# Nanobody swaps against UPF0235 protein BWY60_00934

The target is UPF0235 protein BWY60_00934, from unclassified Actinomycetota.

Target sequence: MEVEKIKLSIRPGAAENSVEGFFGDRIKIRIKARPEKGKANKELIAFISEKTGIPKKDIEIISGKTSNLKEIRVIKNSSASICSMLIACCNVVPDGLVPDKSLKR

Starting nanobody, numbered sequentially along the chain: QVQLVESGGGLAQAGGSLRLSCAASGRTSGIIAMAWFRQPPGKEREFVAAGDWSDGGTYYADSVKGRFTISRDNAKNTVYLQMNSLKPEDTAVYYCAAAKYDDVDPNLVTFYWGQGTQVTVSS

Here is the predicted structure of the unmutated complex.
């Protein structure tokens, strides 16, 4: 079991979840949940779990629970970095989340 | 501190090729991934390709798969982007990025960016 911590910049209220790239030392993520406390955090954990295959219980927001600037801790059993998996999600539309073919890459 | 320097940009004809380089210097131990992003005129920065140093995995945006290849030179902490079959839509400023474990907190991933190199593809 290895631990990886990643800094994120979160924009809630988006039309869909996506990894948008970087903001400084943070991975920039759009989250479709409203910005109300708890809803965006729950959706963020679910999104990361979906993209990385890491169970939700192994993903924890350890800083910034009430802020758009967050830090997460991930417990993993793979040598691949979670950071690389999230970076690779840029310009990729998640399975089952694209009902409209007009979305661009 | 890590410094990233891109090179190899320039002007190409549609259907042509360019090879970009990104050299990492400074405190390069702990780099776990390097990536290319691009910013087309009037658009937001978008992902192009990434290499994972931990398992050798490579990743590509759908728009460049089969045309672009990311590779690295382990001895030099240098990543390359071979761009073949160039299209006018590939015109952008190309940025190199590196993900690195922090020197103080070795579980924390931090990111570094280069200054960018212009690629222009004429029709």
């Amino acid at each position: 079991m290895e631990v990886e911590k990643i800094k994120l910049s979160i924009r809630p209220g988006a039309a869909e979840n996506s990894v948008e790239g970087f903001f400084g030392d943070r991975i920039k993520i759009r989250i479709k949940a409203r910005p109300e406390k708890g809803k965006a955090n729950k959706e963020l954990i679910a999104f990361i779990s979906e993209k990385t295959g890491i169970p939700k219980k192994d993903i924890e927001i350890i800083s910034g629970k009430t802020s758009n600037l967050k830090e997460i801790r991930v417990i993993k059993n793979s040598s691949a970095s979670i950071c690389s998996m999230l970076i690779a999600c840029c310009n990729v539309v998640p399975d089952g989340l694209v009902p409209d073919k007009s979305l661009k890459r | 501190q890590v410094q990233l320097v891109e090179s190899g940009g320039g002007l190409a004809q549609a259907g042509g090729s360019l090879r970009l380089s990104c050299a990492a210097s400074g405190r390069t131990s702990g780099i776990i991934a390097m990536a290319w992003f691009r910013q087309p005129p009037g658009k937001e920065r978008e992902f192009v390709a990434a290499g994972d140093w931990s398992d050798g995995g490579t990743y590509y945006a759908d728009s460049v798969k089969g045309r672009f290849t990311i590779s690295r030179d382990n001895a030099k902490n240098t990543v390359y982007l071979q761009m073949n079959s160039l299209k006018p839509e590939d015109t952008a400023v190309y940025y190199c990025a590196a993900a690195k474990y922090d020197d103080v907190d070795p579980n924390l991933v931090t990111f570094y960016w280069g200054q960018g190199t212009q690629v222009t593809v004429s029709s």

All structures and binding outcomes here are computed predictions, not laboratory measurements.

## 1. What does changing tyrosine 101 to histidine do?

Tyr101, in the nanobody's CDR3, only grazes the target's Glu4 and Lys76. Predicted affinity stays about level, so the starting design remains the parent sequence. His101 makes no lasting target contact and the pose shifts, suggesting that the tyrosine contributes little.

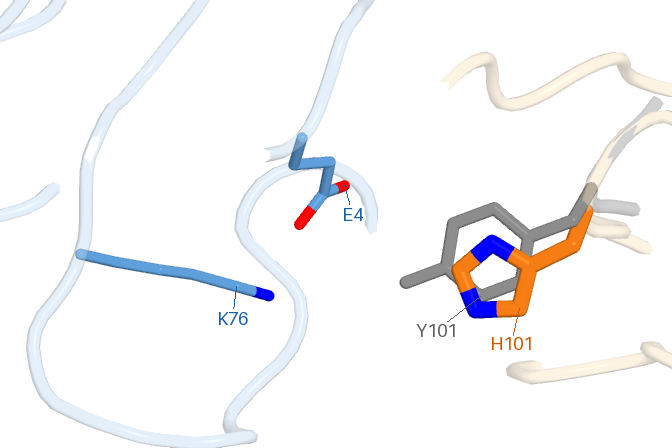
Tyrosine 101 to histidine near target Glu4 and Lys76, with the old side chain gray, the new one orange and target residues blue. In every panel, a dashed line is a polar contact in that particular model; the description keeps to bonds found in a majority of the models.

## 2. What follows from swapping aspartate 55 to serine?

Asp55, in CDR2, has no stable contact with the target. The swap is predicted to strengthen binding greatly, and this mutant becomes the parent sequence. Ser55 rests against Ala80 in a target loop, while binder Asp52 gains a hydrogen bond to target Ser81. Removing a charge so near Asp52 may help CDR2 settle against the loop.

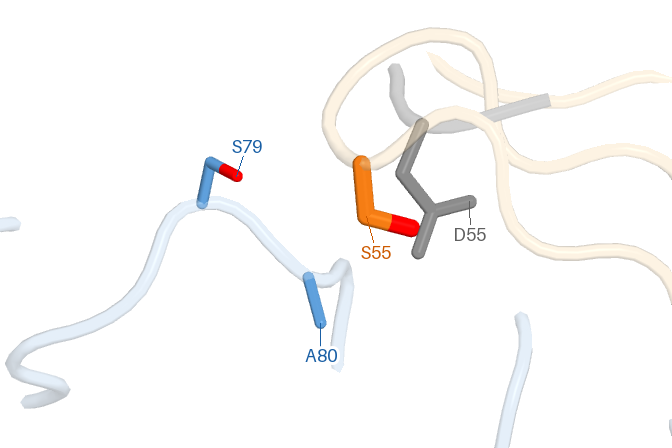
Aspartate 55 to serine, with target Ser79 and Ala80.

## 3. How does asparagine 107 to phenylalanine fare?

In CDR3, Asn107 lies against Val3 and Lys5 of a target strand and shares a backbone hydrogen bond with Lys5. The mutant outperforms the parent sequence in silico and replaces it. Phe107 has the same partners, so the gain probably comes from a larger nonpolar side chain covering the valine better.

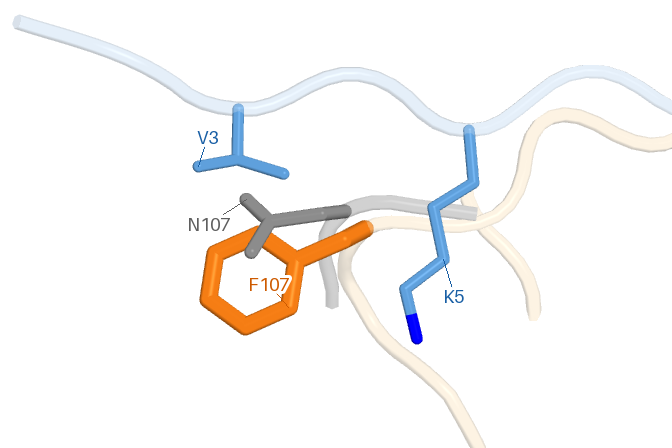
Asparagine 107 to phenylalanine, with target Val3 and Lys5.

## 4. What happens on changing valine 109 to isoleucine?

Val109 of CDR3 sits against target Glu4 and Cys83, its backbone hydrogen-bonded to that of Lys5. Predicted affinity falls, and valine stays. Ile109 keeps all these contacts, so they do not explain the loss. The space between the target's strand and helix may be too snug for an extra carbon.

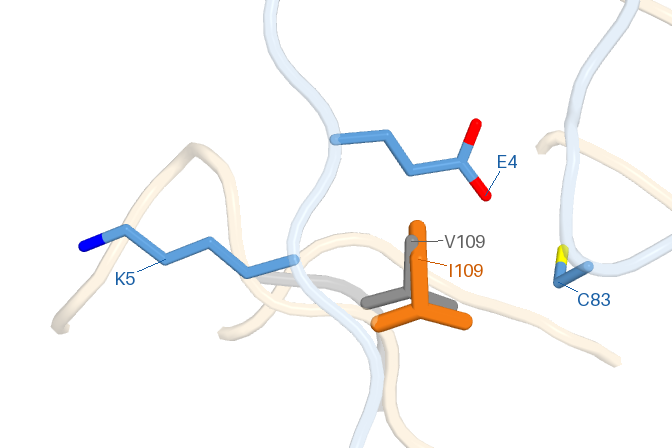
Valine 109 to isoleucine, with target Glu4, Lys5 and Cys83.

## 5. What about aspartate 105 to serine with leucine 108 to threonine?

Both are in CDR3. Asp105 forms a salt bridge with target Lys5 but lies near the like-charged Glu71, and Leu108 leans on Lys5 and Lys7. Predicted binding hardly changes, and neither swap is kept. Ser105 has no lasting target contact, while Thr108 touches Lys7 and hydrogen-bonds to Glu71. That bond and the relief of repulsion may offset the lost salt bridge.

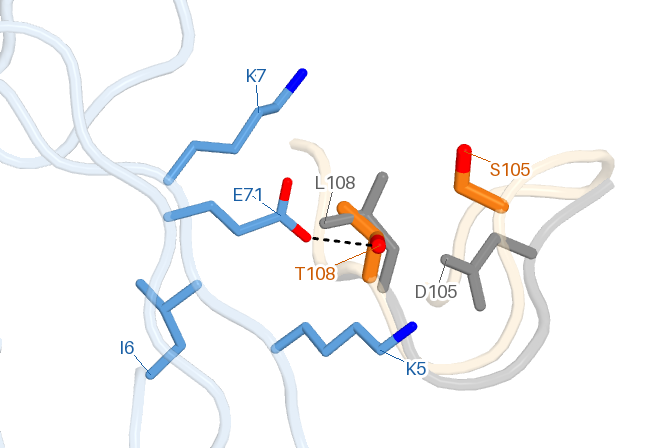
Leucine 108 to threonine and aspartate 105 to serine, with target Lys5, Ile6, Lys7 and Glu71.

## 6. What comes of serine 54 to asparagine with tyrosine 59 to serine?

In CDR2, the backbone of Ser54 hydrogen-bonds to target Ser79, and Tyr59 covers Ala88 on a target helix. This mutant is a poorer predicted binder and is set aside. Asn54 touches Ser79 and bonds to its backbone, but Ser59 scarcely reaches Ala88. Losing the aromatic cover is a plausible cause, though the swaps are not tested separately.

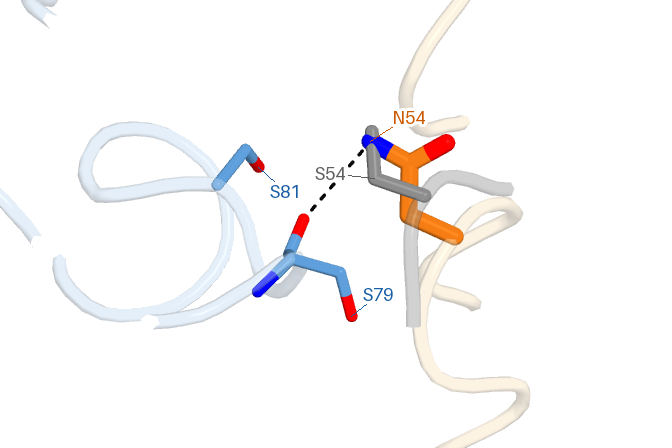
Serine 54 to asparagine, with target Ser79 and Ser81.

## 7. What is the effect of alanine 33 to proline?

Ala33, in CDR1, just brushes target Ser81 and Ser84. The swap is predicted to weaken binding sharply and is dropped. Pro33 presses on Ser84, but binder Ile32 loses target Cys83, and binder Asp52 loses a hydrogen bond to Ser81. Proline's rigid ring and missing backbone NH may disturb these neighbors.

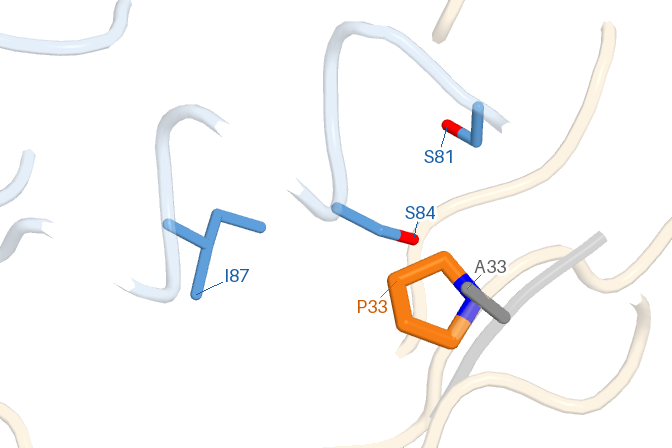
Alanine 33 to proline, with target Ser81, Ser84 and Ile87.

## 8. How do tyrosine 59 to glutamate and phenylalanine 107 to serine play out?

Tyr59 rests on target Ala88, while Phe107 covers Val3 and Lys5 and pairs with the Lys5 backbone. The mutant is predicted to bind far more weakly, so the parent sequence stands. No reliable binding arrangement emerges. Stripping aromatic rings from separate patches probably removes too much nonpolar contact, but the loss cannot be assigned to either swap.

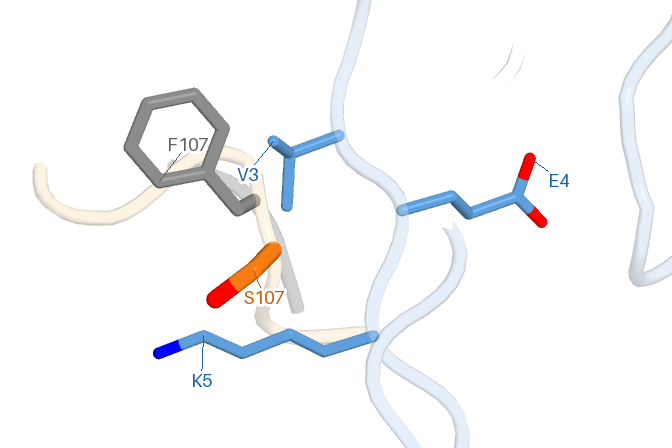
Phenylalanine 107 to serine, with the mutant overlaid on the parent sequence's pose beside target Val3, Glu4 and Lys5.

## 9. What does glycine 30 to serine do?

Gly30, in CDR1, makes no consistent contact with the target. The mutant performs about the same in silico and is not adopted. Ser30 finds no partner either, so the position appears to lie outside the interface.

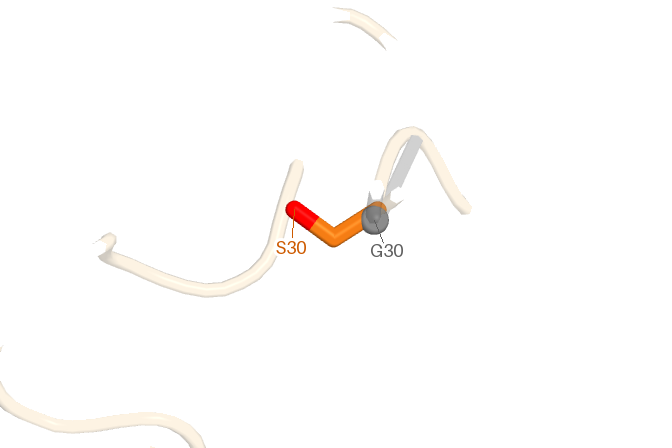
Glycine 30 to serine, with no target residue close enough to draw.

## 10. What follows from serine 55 to aspartate with phenylalanine 107 to tyrosine?

Ser55 touches target Ala80, and Phe107 lies over Val3 and Lys5, bonded to the Lys5 backbone. Together the swaps lower predicted affinity, and both are discarded. The new residues keep those contacts, but the backbone of binder Ser54 loses its hydrogen bond to target Ser79. Restoring the aspartate is the likelier cause, given mutant 2, although the tyrosine hydroxyl could contribute.

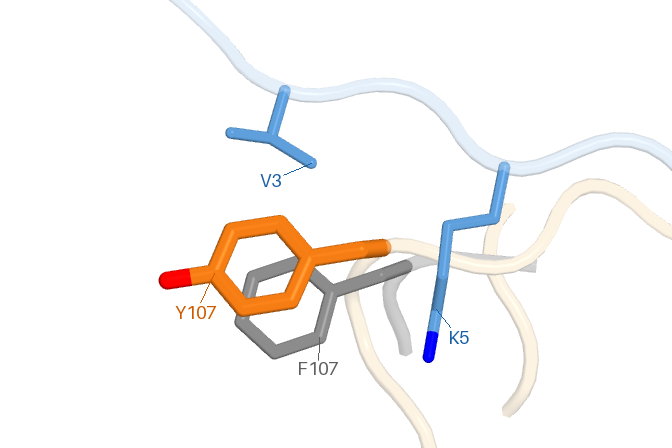
Phenylalanine 107 to tyrosine, with target Val3 and Lys5.

## 11. How do aspartate 105 to glutamate and threonine 110 to lysine fare?

Asp105 makes its salt bridge to target Lys5 close to Glu71, whereas Thr110, also in CDR3, has no regular partner. The mutant is predicted to bind more tightly and becomes the parent sequence, carrying both swaps forward.

The side-chain contacts do not explain this: Glu105 only skims Lys5, and Lys110 sits near the like-charged target Lys7. However, the repulsion from Glu71 is gone, and the backbone of binder Pro106 gains a hydrogen bond to Lys5. CDR3 may fit the strand better, though neither swap can be credited alone.

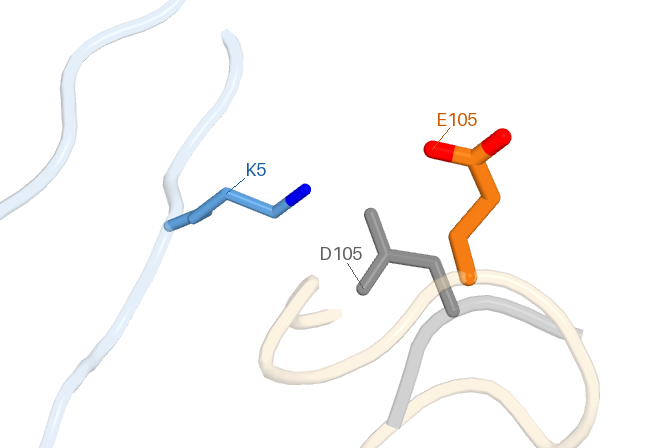
Aspartate 105 to glutamate, with target Lys5.

## 12. What happens with alanine 33 to valine?

Ala33 has only glancing contact with target Ser81 and Ser84. Predicted affinity is essentially unchanged, and alanine stays. Val33 rests on Ser84, and binder Asp52 and Ser54 gain hydrogen bonds to target Ser84 and Ser81, respectively. Since modest bulk is tolerated, proline's cost more likely comes from its effect on the backbone.

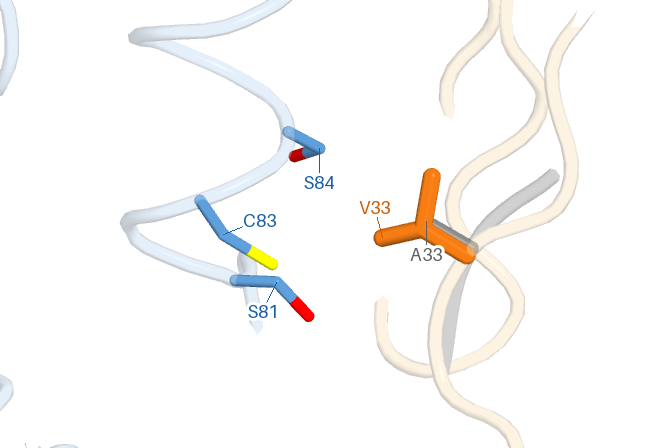
Alanine 33 to valine, with target Ser81, Cys83 and Ser84.

## 13. What comes of serine 55 to alanine?

Ser55 sits against target Ala80. The mutant is a comparable predicted binder, so the parent sequence keeps its serine. Ala55 touches Ala80 too, though binder Asp52 loses a hydrogen bond to Ser81 and its contact with Ser84. The hydroxyl at 55 seems dispensable, which suggests that being small and uncharged is what matters.

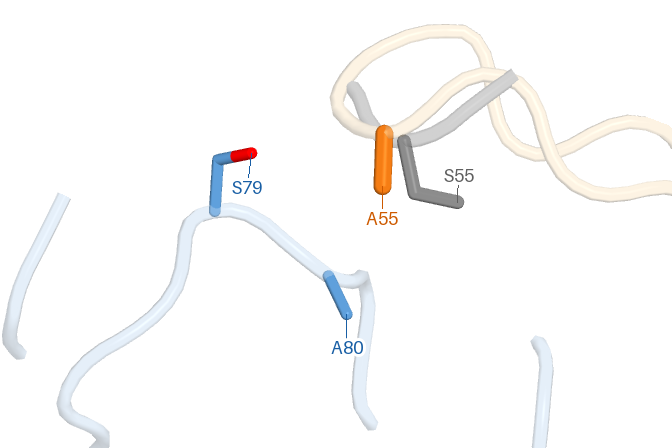
Serine 55 to alanine, with target Ser79 and Ala80.

## 14. What is the effect of phenylalanine 107 to methionine?

Phe107 covers target Val3 and Lys5 and makes a backbone hydrogen bond to Lys5. Predicted binding holds steady, and phenylalanine is retained. Met107 keeps Val3 and the backbone bond but no longer packs against Lys5. Nonpolar cover for Val3 thus seems more important than an aromatic ring.

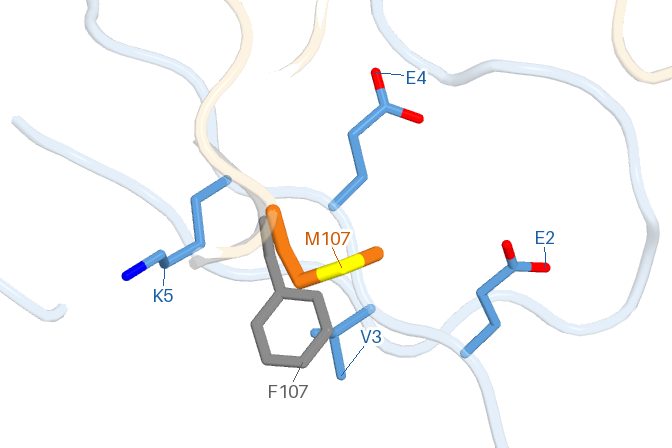
Phenylalanine 107 to methionine, with target Glu2, Val3, Glu4 and Lys5.

## 15. What about phenylalanine 107 to leucine with phenylalanine 111 to asparagine?

Phe107 lies on target Val3 and Lys5, while Phe111, further along CDR3, nestles among target Phe22, Ile27, Cys83 and Ile87. The mutant underperforms by a wide margin in silico and is not kept. Its position on the target cannot be modelled with confidence. Because methionine is tolerated at 107, the likelier cause is the polar asparagine in a hydrophobic cluster, though neither swap is tried alone.

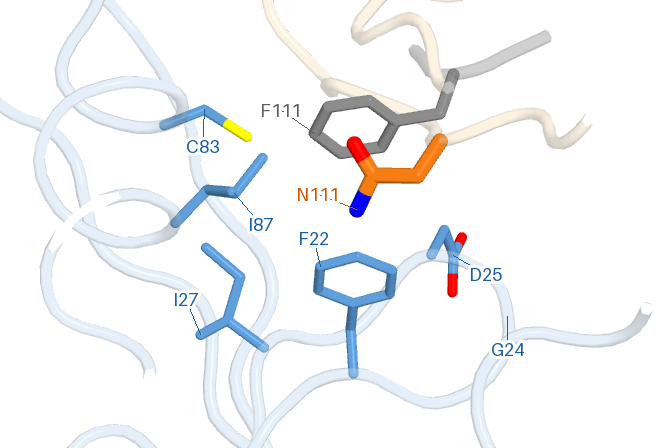
Phenylalanine 111 to asparagine, with target Phe22, Gly24, Asp25, Ile27, Cys83 and Ile87.

## 16. How does serine 54 to aspartate play out?

In the current parent sequence, Ser54 only grazes target Ser79. The swap leaves predicted affinity much as it was and is not carried forward. Asp54 lies against Ser79, so the cost of aspartate at 55 appears specific to that position. This tolerance also points toward Tyr59 as the more important loss in mutant 6.

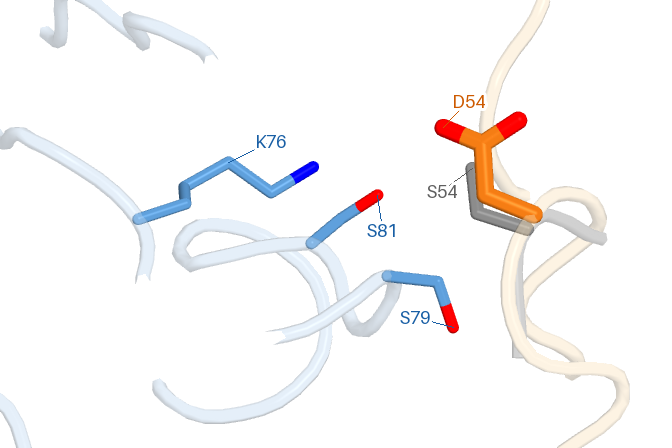
Serine 54 to aspartate, with target Lys76, Ser79 and Ser81.

## 17. What does aspartate 52 to asparagine do?

Asp52, in CDR2, hydrogen-bonds to the backbone and side chain of target Ser81 and lies against Ser81 and Ser84. Predicted affinity falls steeply, and aspartate stays. Asn52 touches Ala80 and Ser81 but makes neither hydrogen bond, and binder Tyr101 gains contacts with target Val3 and Glu4. The two side chains are similar in size, so the site probably needs a carboxylate, whose charged oxygens are strong hydrogen-bond acceptors.

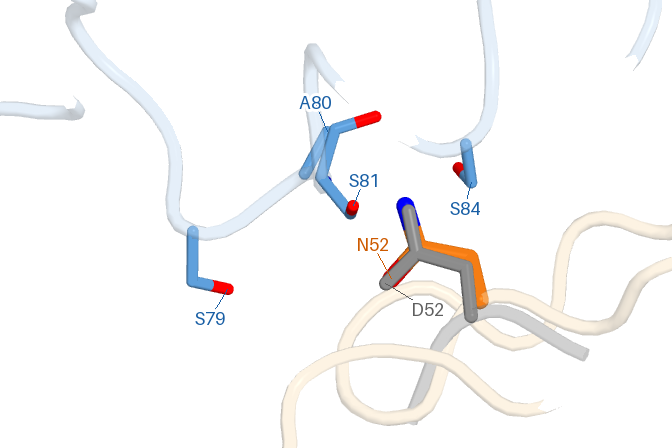
Aspartate 52 to asparagine, with target Ser79, Ala80, Ser81 and Ser84.

## 18. What follows from aspartate 52 to phenylalanine?

Asp52 again starts out hydrogen-bonded to target Ser81 and in contact with Ser84. This mutant is a much poorer predicted binder, and the parent sequence is unchanged. No dependable pose is found. The ring cannot accept the hydrogen bonds that aspartate does, and it may also crowd the site.

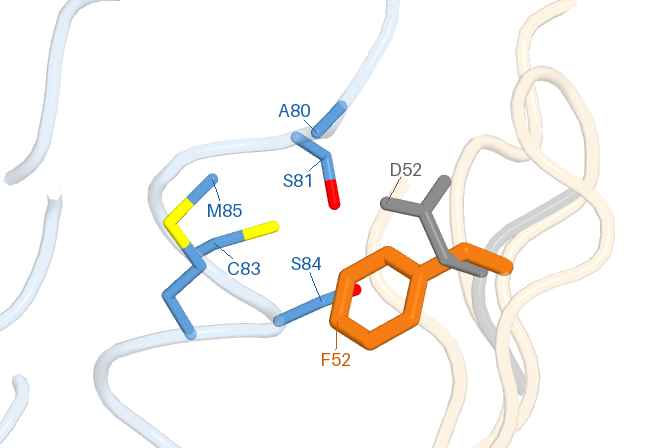
Aspartate 52 to phenylalanine, with the mutant overlaid on the parent sequence's pose beside target Ala80, Ser81, Cys83, Ser84 and Met85.

## Which design comes out on top, and what does the target want?

The best design is mutant 11, which carries aspartate 55 to serine, asparagine 107 to phenylalanine, aspartate 105 to glutamate and threonine 110 to lysine. It is predicted to bind far more tightly than the starting nanobody, with a confidently modelled interface.

Final sequence: QVQLVESGGGLAQAGGSLRLSCAASGRTSGIIAMAWFRQPPGKEREFVAAGDWSSGGTYYADSVKGRFTISRDNAKNTVYLQMNSLKPEDTAVYYCAAAKYDDVEPFLVKFYWGQGTQVTVSS

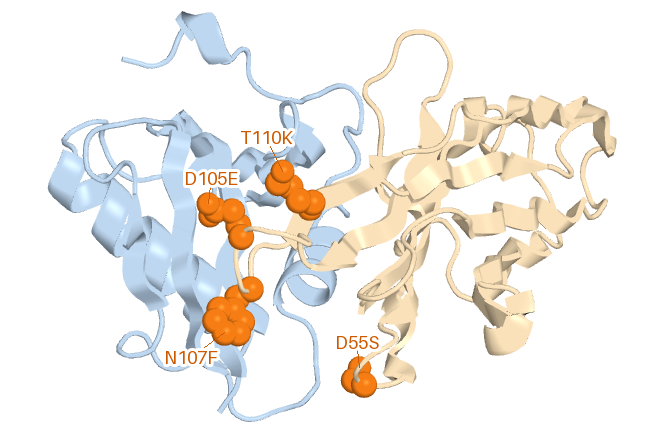
The final complex, with the target pale blue, the binder pale orange and side chains that differ from the start as orange spheres.

Along the target's Val3 to Lys7 strand, the predictions favor backbone hydrogen bonds to Lys5 from binder positions 106, 107 and 109. They favor a large nonpolar side chain at 107, phenylalanine or methionine, and valine over isoleucine at 109. The salt bridge from 105 appears dispensable, and Glu105 with Lys110 is favored as a pair.

The target's hydrophobic surface, including Phe22, Ile27, Cys83, Ile87 and Ala88, is covered by binder Phe111 and Tyr59 along with framework residues Phe37, Phe47 and Trp113. The predictions favor keeping the aromatic rings at 59 and 111, although these are only replaced alongside other swaps.

At the target's Ser79 to Ser81 loop, they favor aspartate at binder position 52 and a small uncharged residue at 55. Positions 30, 54 and 101 tolerate the single swaps tried. The predictions argue against asparagine or phenylalanine at 52, aspartate at 55, proline at 33, and trading the interface's aromatic side chains for small polar or charged ones.